# Shaping a minibinder for an archaeal DUF3227 protein

The target is a DUF3227 domain-containing protein from a Nitrososphaeria archaeon, and the sequence used here may be just one domain of it.

Target sequence: MIGEVPPRDYVERLLRQWLLKLLGNTGLVALEYQLRKVLGKSPYQVFYENPNDLYNAFRTIFGEGAEALLRVLFSTMIREGAIDAPSPDEILVLMRRNDEDARKALLKMLRPSWV

The site is almost entirely helical. One stretch runs from about Lys21 to Lys37 and includes Tyr33 and Gln34. Another runs from Ile61 to Arg79 and presents the nonpolar side chains of Phe62, Leu69 and Val72. The binder is a 69-residue miniprotein that meets this surface mainly with its helices 2, 3 and 4.

Starting binder: VSEEEDFGGFEGLRDLTPEQMEILLRAIDDARERLRREGDPSQMSEDEVVRFFREVYRRAFEEYARAVA

Folding the sequences together gives this model.
């Protein structure tokens, strides 16, 4: 269905792949440890279930640098067609909200491989 | 092109002891603090932000490797 939230496994793989491209293998593995320490579970699972929790984990780890990193991530994804959003700011606004409408709106912006 | 199952040497981070994990996490914090003195990521261009975070992790793993050698 067009405009539906993509499958969980696609959302999780997409986020991991773009973080990998951004940070490289070494950086990704380290970030995964940092996030798991804060979240108690997979950051990719958290992104799917509650993007605001993931946003807050980034804030906890990086403080002032969290939005800079996320902005570059989302800007790169927009540029490459992986996410359909007008700007990284639009995505960050949704991540800062802690409600199901924001979650669905954000996840619906993701472009499954068959789009 | 890279495979998710490729270990790249640091897939062994899943085998770290709690002590080794704390060494790595402390090295990451130290590297981030040093690099933050050179510039605020919130004021950086996209390329600078990527270099900043990649350098944080590169320095962290160098410190970690020395600490566990």
């Amino acid at each position: 269905m067009i405009g539906e939230v993509p499958p969980r496994d696609y959302v999780e793989r997409l986020l991991r792949q773009w973080l990998l491209k951004l940070l490289g293998n070494t950086g990704l593995v380290a970030l995964e440890y940092q996030l798991r320490k804060v979240l108690g579970k997979s950051p990719y699972q958290v992104f799917y279930e509650n993007p605001n929790d993931l946003y807050n984990a980034f804030r906890t780890i990086f403080g002032e640098g969290a939005e800079a990193l996320l902005r570059v991530l989302f800007s790169t994804m927009i540029r490459e067609g992986a996410i359909d959003a007008p700007s990284p700011d639009e995505i960050l606004v949704l991540m800062r909200r802690n409600d199901e409408d924001a979650r669905k709106a954000l996840l619906k912006m993701l472009r499954p491989s068959w789009v | 092109v890279s495979e998710e199952e490729d270990f790249g040497g640091f897939e062994g981070l899943r085998d770290l002891t709690p002590e080794q994990m704390e060494i790595l996490l402390r090295a990451i914090d130290d590297a981030r603090e040093r690099l933050r003195r050179e510039g605020d990521p919130s004021q950086m261009s996209e390329d600078e932000v990527v270099r900043f975070f990649r350098e944080v992790y590169r320095r962290a793993f160098e410190e970690y490797a020395r600490a566990v050698a």

All structures and binding outcomes here are computed predictions, and none has been measured. Each step makes one replacement in the current lead, the best design so far, and is ranked against that lead.

## Helix 4 and the middle of the site

The first step, Arg54Ile, ranks far worse than the starting design. The binder's Arg54 hydrogen-bonds to the backbone of the target's Lys21 and Leu22 and lies against Leu23. Arginine suits such a spot because its long stem ends in a group that can donate hydrogen bonds to backbone carbonyls. Isoleucine has neither the reach nor the donors, which may be why the variant cannot be placed reliably on the target.

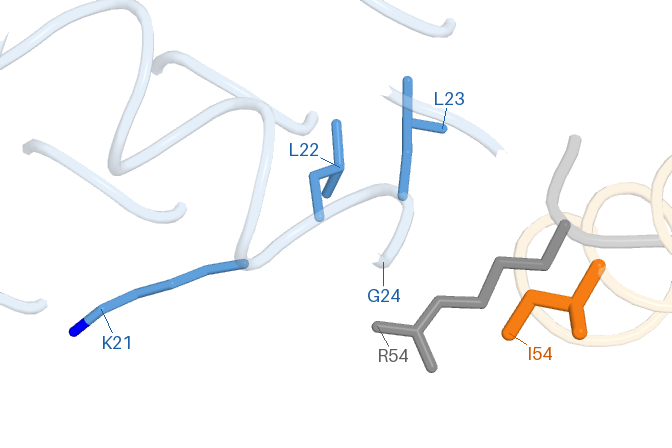
Arg54Ile laid onto the earlier design's pose near Lys21, Leu22 and Leu23, with the old side chain in gray, the new one in orange and target residues in blue. Throughout, dashed lines are the polar contacts of just the one model drawn; the text follows the consensus of the predictions, so the two can differ.

Tyr57Val, one turn along the same helix, also ranks far worse. The original tyrosine rests among the target's Leu23, Gly27, Ala30 and Leu31 and forms a hydrogen bond with Gln34. With valine, the prediction settles on no dependable binding arrangement. A short, branched side chain probably leaves that space unfilled, and it has no polar tip to offer Gln34.

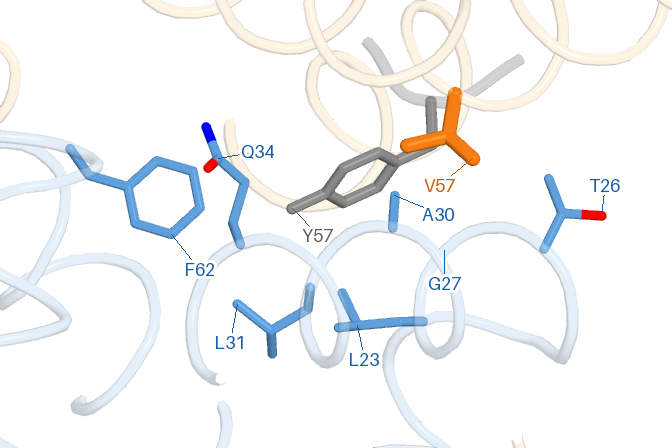
Tyr57Val with target residues Leu23, Gly27, Ala30, Leu31 and Gln34.

With Phe53Met, the design ranks far worse and its position on the target becomes uncertain. The binder's Phe53 sits against the target's Phe62, Gly65 and Leu69, where the glycine's lack of a side chain lets a flat ring come close to the helix. Methionine is just as much at home in a nonpolar patch, so the likely problem is its slimmer, more flexible shape. The starting design remains the lead.

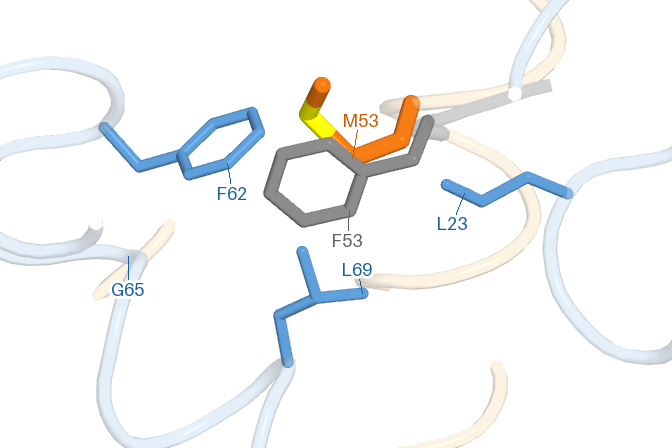
Phe53Met beside the target's Phe62, Gly65 and Leu69.

## Tyr33 and the binder's aromatic contacts

Met21Gln, on the binder's helix 3, ranks better and becomes the current lead. Methionine simply leans on the target's Tyr33, whereas glutamine keeps that contact and adds a hydrogen bond to the same residue. Tyrosine has both a nonpolar ring and a polar hydroxyl, so a partner of similar length with an amide tip plausibly makes fuller use of it.

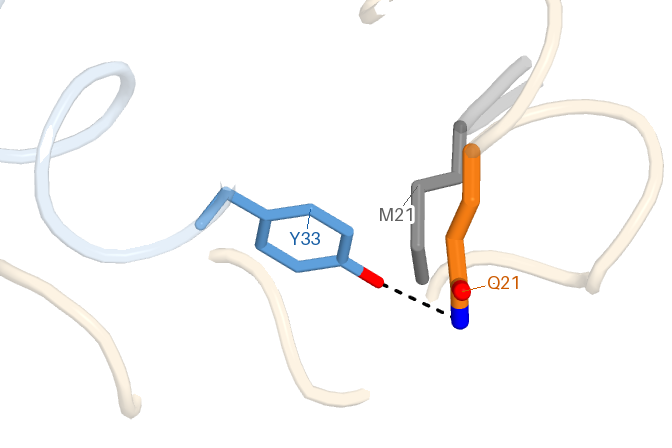
Met21Gln next to the target's Tyr33.

Back on helix 4, Phe53Trp ranks far worse than the new lead. No trustworthy model of the complex emerges, so there are no new contacts to inspect. Tryptophan keeps the aromatic character, but its double ring may be too large for the space by the target's Phe62, Gly65 and Leu69. Together with the methionine result, this suggests a site closely matched to phenylalanine's size and shape.

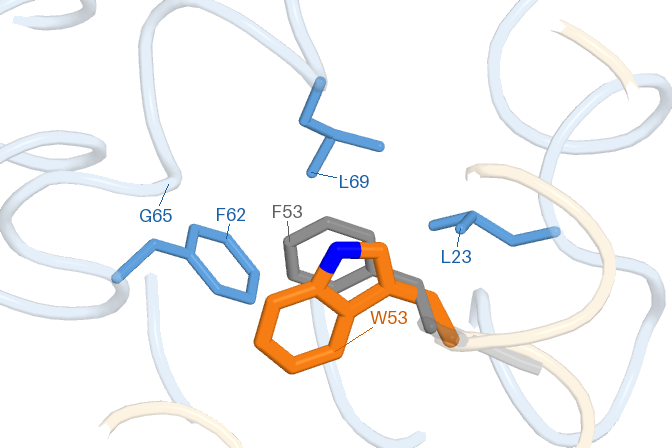
Phe53Trp with Leu23, Phe62, Gly65 and Leu69 of the target.

The conservative replacement Tyr57Phe ranks far worse too. In the current lead, Tyr57 touches the target's Gly27, Ala30, Leu31, Gln34 and Phe62, and still hydrogen-bonds to Gln34. Phenylalanine removes only the hydroxyl, yet that is enough to leave the binding geometry unresolved. The natural inference is that the bond to Gln34 helps fix the ring in place.

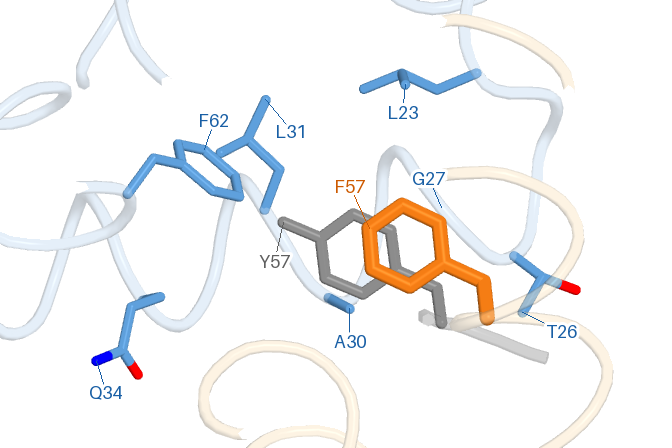
Tyr57Phe among the target's Gly27, Ala30, Leu31, Gln34 and Phe62.

Tyr57Glu likewise ranks far worse, again without a credible placement. Glutamate could in principle accept a hydrogen bond from the target's Gln34, but it gives up the ring and brings a negative charge into largely nonpolar surroundings. The valine, phenylalanine and glutamate variants together suggest that this position needs the ring and the hydroxyl at once.

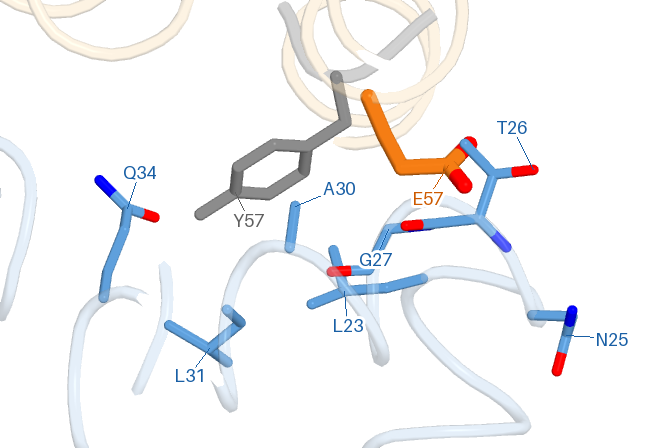
Ty57's replacement, Tyr57Glu, laid onto the earlier design's pose near the target's Gly27, Ala30, Leu31 and Gln34.

## Helix 3 and the neighboring loop

Ile28Val ranks far better and is carried forward alongside Gln21. The binder's Ile28 presses against the target's Gln34, while valine, one carbon smaller, only grazes Gln34 and Ala30. Farther away, the binder's Arg14 and Leu16 gain backbone hydrogen bonds to the target's Tyr33.

Other shifts look less helpful. The binder loses the Gln21 hydrogen bond, along with Val50's contact with the target's Leu22 and Tyr57's with Leu31, and its Arg14 comes close to the target's similarly charged Arg16. Trimming position 28 may let the binder settle more comfortably around Tyr33, though these mixed changes do not fully explain so large a gain.

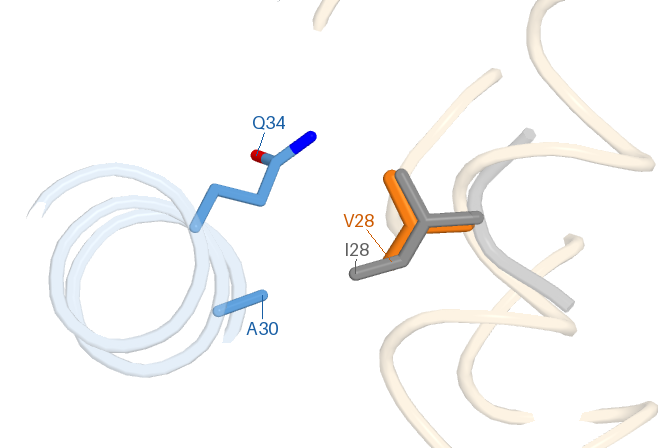
Ile28Val near the target's Ala30 and Gln34.

In the loop between helices 3 and 4, Ser42Leu ranks far worse. The binder's serine only brushes the target's Glu64 and Ala68, and leucine makes firmer contact with Glu64. A nonpolar side chain is a poor partner for a carboxylate, and it could also disturb the loop's shape. Both explanations are tentative, especially since the variant also relieves the close approach of binder Arg14 to target Arg16.

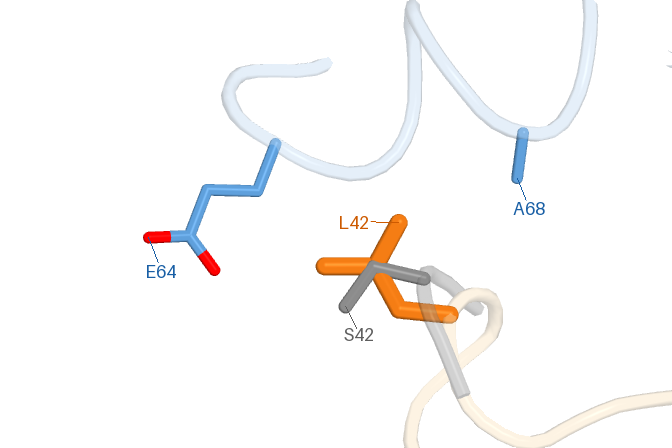
Ser42Leu beside Glu64 and Ala68 of the target.

The next step, Arg36Tyr, ranks better and gives a new lead. The binder's Arg36 has no consistent partner on the target, but tyrosine hydrogen-bonds to the backbone of Phe62 and Gly65. Its rigid ring probably helps hold the hydroxyl where those backbone groups are accessible.

Elsewhere, the binder's Tyr57 gains contact with the target's Phe62, and Phe10 loses contact with Asn25. The binder's Arg14 moves away from the target's Arg16 and gives up its backbone bond to Tyr33.

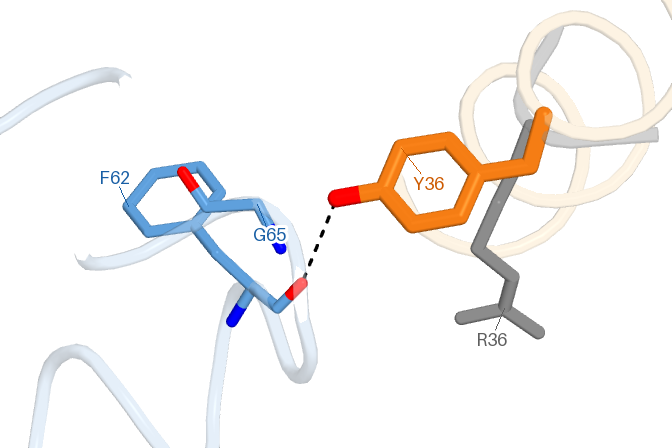
Arg36Tyr with the target's Phe62 and Gly65.

Leu24Trp ranks far worse, so the leucine stays. On helix 3, Leu24 rests against the target's Ala30, and tryptophan extends that contact to Tyr33. The binder's Val50 and Tyr57 regain Leu22 and Leu31, respectively, but its Leu16 loses side-chain contact with Tyr33, Tyr57 loses Leu23, and Phe61 loses Ala30. The bulky ring appears to push its neighbors out of position, which would fit the earlier benefit of a smaller residue at position 28.

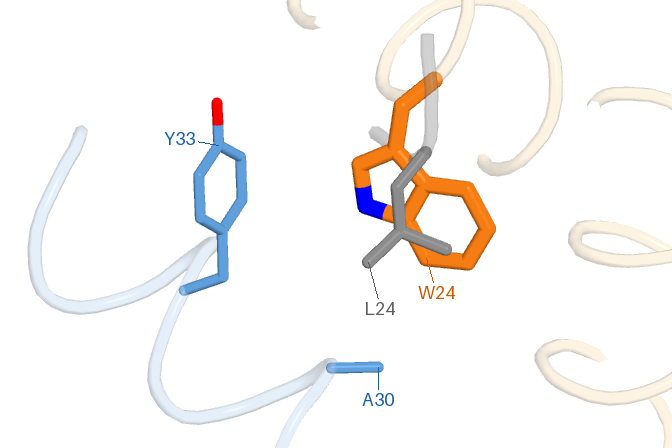
Leu24Trp next to the target's Ala30 and Tyr33.

Arg32Leu ranks better and joins the lead. The binder's Arg32 hydrogen-bonds to the backbone of the target's Ile61 and lies against Phe62. Leucine gives up that bond but keeps the Phe62 contact, and the backbone bond from binder Arg14 to target Tyr33 returns. A compact nonpolar side chain may suit the phenyl ring better than a long charged one, whose hydrogen bond has to repay the cost of shedding water.

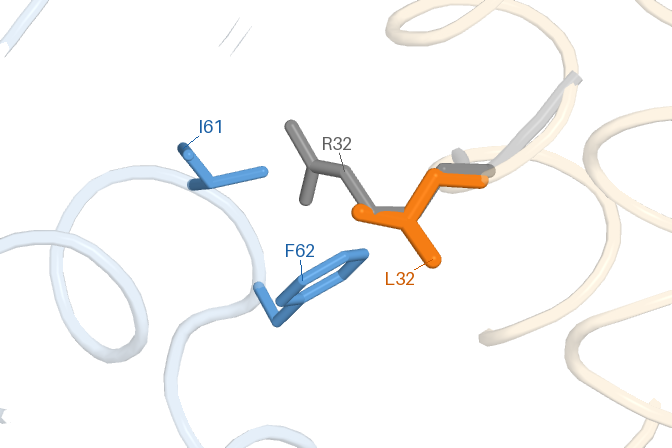
Arg32Leu beside the target's Ile61 and Phe62.

Tyr36Arg, which undoes an earlier replacement, ranks about the same, and the lead keeps its tyrosine. Tyr36 bonds to the backbone of the target's Phe62 and Gly65 and also rests on Gly65. The restored arginine now bonds to the Phe62 backbone, which it did not do steadily while position 32 was also arginine. The useful feature may therefore be a hydrogen bond to this stretch of backbone, with the neighboring residue deciding which side chains can supply it.

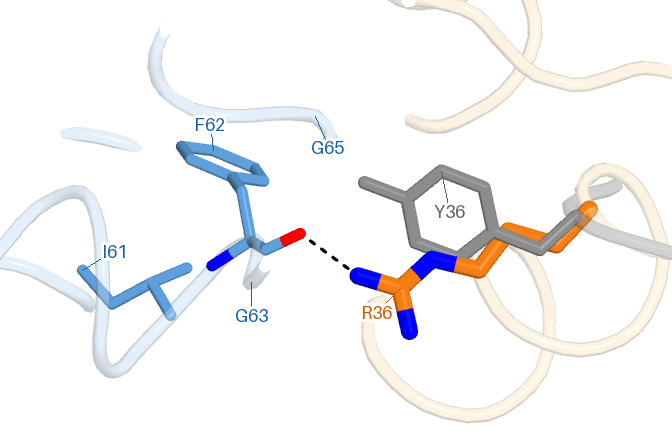
Tyr36Arg near target residues Ile61, Phe62 and Gly65.

## Along helix 4 and across to Lys37

Arg54Tyr ranks far worse than the current lead. The arginine's bonds to the backbone of the target's Lys21 and Leu22, and its contact with Leu23, give way to a complex too uncertain to interpret. Tyrosine is long and can donate a hydrogen bond, but its stiff ring and lone hydroxyl probably cannot imitate arginine's flexible, charged, multi-donor tip. Isoleucine lacks that tip as well.

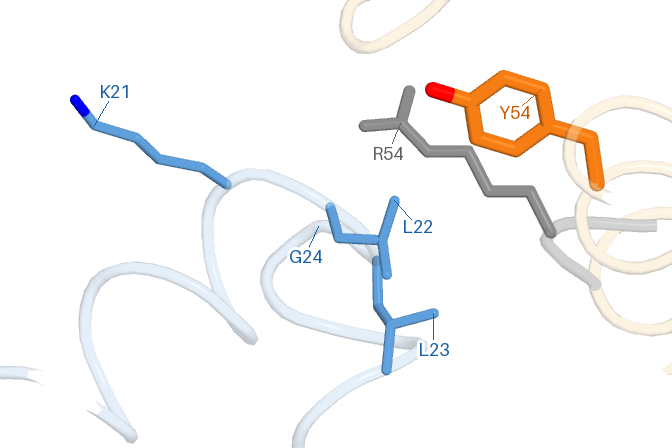
Arg54Tyr with the target's Lys21, Leu22 and Leu23.

Glu46Asp leaves the ranking essentially unchanged and is not kept. At this end of the binder's helix 4, either acid touches the target's Val72, hydrogen-bonds to Ser75 and forms a salt bridge with Arg79. The long arginine side chain can presumably adjust to a slightly shorter partner.

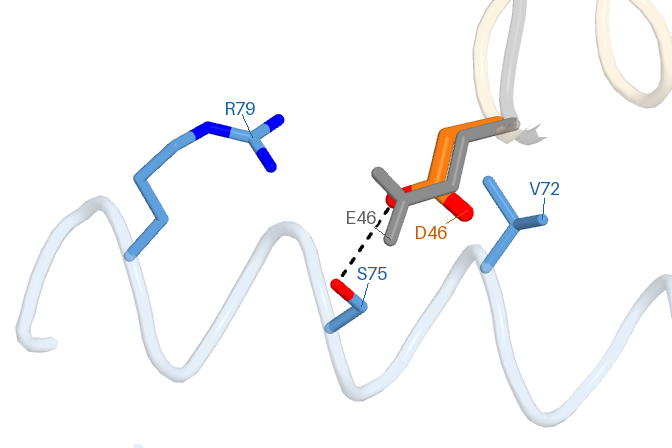
Glu46Asp with Val72, Ser75 and Arg79 of the target.

Phe61Asp is a much bigger chemical change, yet it ranks about level with the lead, which stays as it is. The binder's Phe61 lies against the target's Thr26 and Ala30. Aspartate retains only Thr26, while the binder's Val28 gains contact with Gln34. Position 61 may be exposed enough to keep a charge in water, and its ring seems to contribute much less than those at 53 and 57.

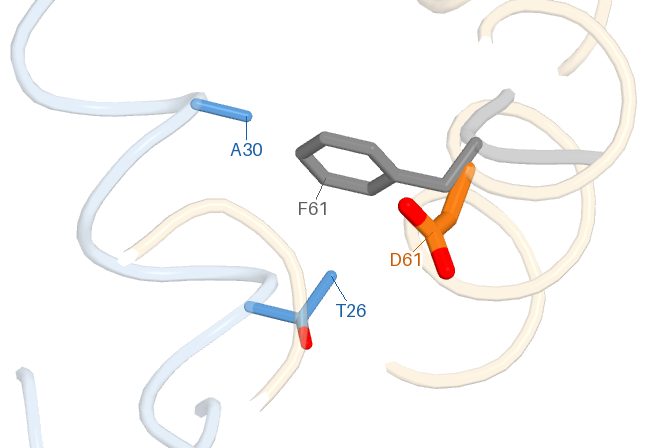
Phe61Asp near the target's Thr26 and Ala30.

On helix 3, Leu25Phe ranks neither better nor worse to any real degree and is set aside. Both side chains lie across the target's Tyr33, Gln34 and Lys37. A backbone bond to Tyr33 passes from the binder's Arg14 to Asp15, and Val28 gains contact with Gln34. This surface seems to have room for either nonpolar residue without rewarding the larger one.

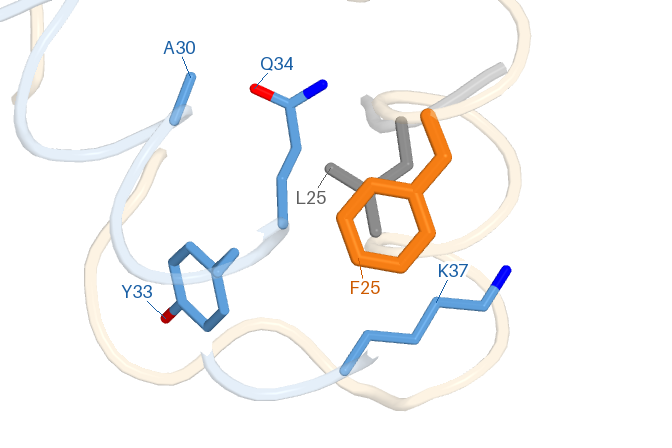
Leu25Phe beside the target's Tyr33, Gln34 and Lys37.

## The resulting complex

The best design carries Met21Gln, Ile28Val, Arg32Leu and Arg36Tyr, all on helix 3. It ranks far better than the starting binder, and its interface is predicted with confidence.

Final binder: VSEEEDFGGFEGLRDLTPEQQEILLRAVDDALERLYREGDPSQMSEDEVVRFFREVYRRAFEEYARAVA

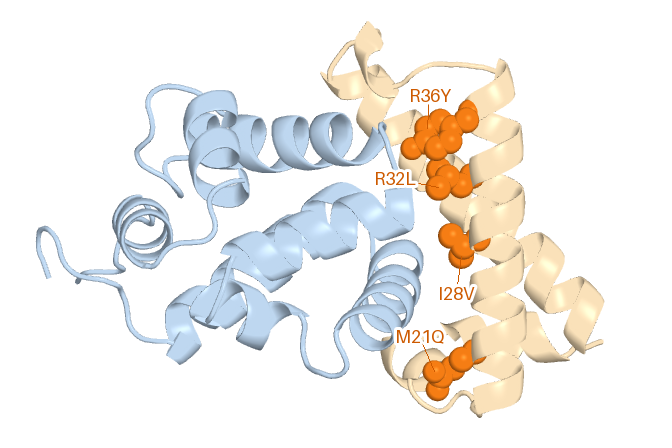
The whole final complex, with the target in pale blue, the binder in pale orange and the side chains that differ from the start as orange spheres.

## What this target wants from a binder

The predictions favor an interface anchored by Phe53, Arg54 and Tyr57 on the binder's helix 4. Position 53 calls for a phenyl ring against the target's Phe62, Gly65 and Leu69. Position 54 calls for arginine's reach to the backbone of Lys21 and Leu22, and position 57 for a ring with a hydroxyl that can meet Gln34. Every replacement tried at these positions ranks far worse, even the close chemical relatives.

On helix 3, the models prefer modest side chains at 24 and 28, leucine at 32 beside the target's Phe62, and a residue at 36 that can hydrogen-bond to the nearby backbone. Glutamine is favored over methionine at 21, although its hydrogen bond does not persist, and the target's Tyr33 is ultimately held with help from the backbone of binder residues 13, 14 and 16.

There is more predicted freedom at position 46, where either acid pairs with the target's Arg79, at 25, which takes leucine or phenylalanine, and at 61, which tolerates even aspartate. Beyond leaving the helix 4 anchors alone, the predictions advise against extra bulk facing the target's Ala30 and Gln34 from positions 24 and 28, and against leucine at loop position 42 next to Glu64.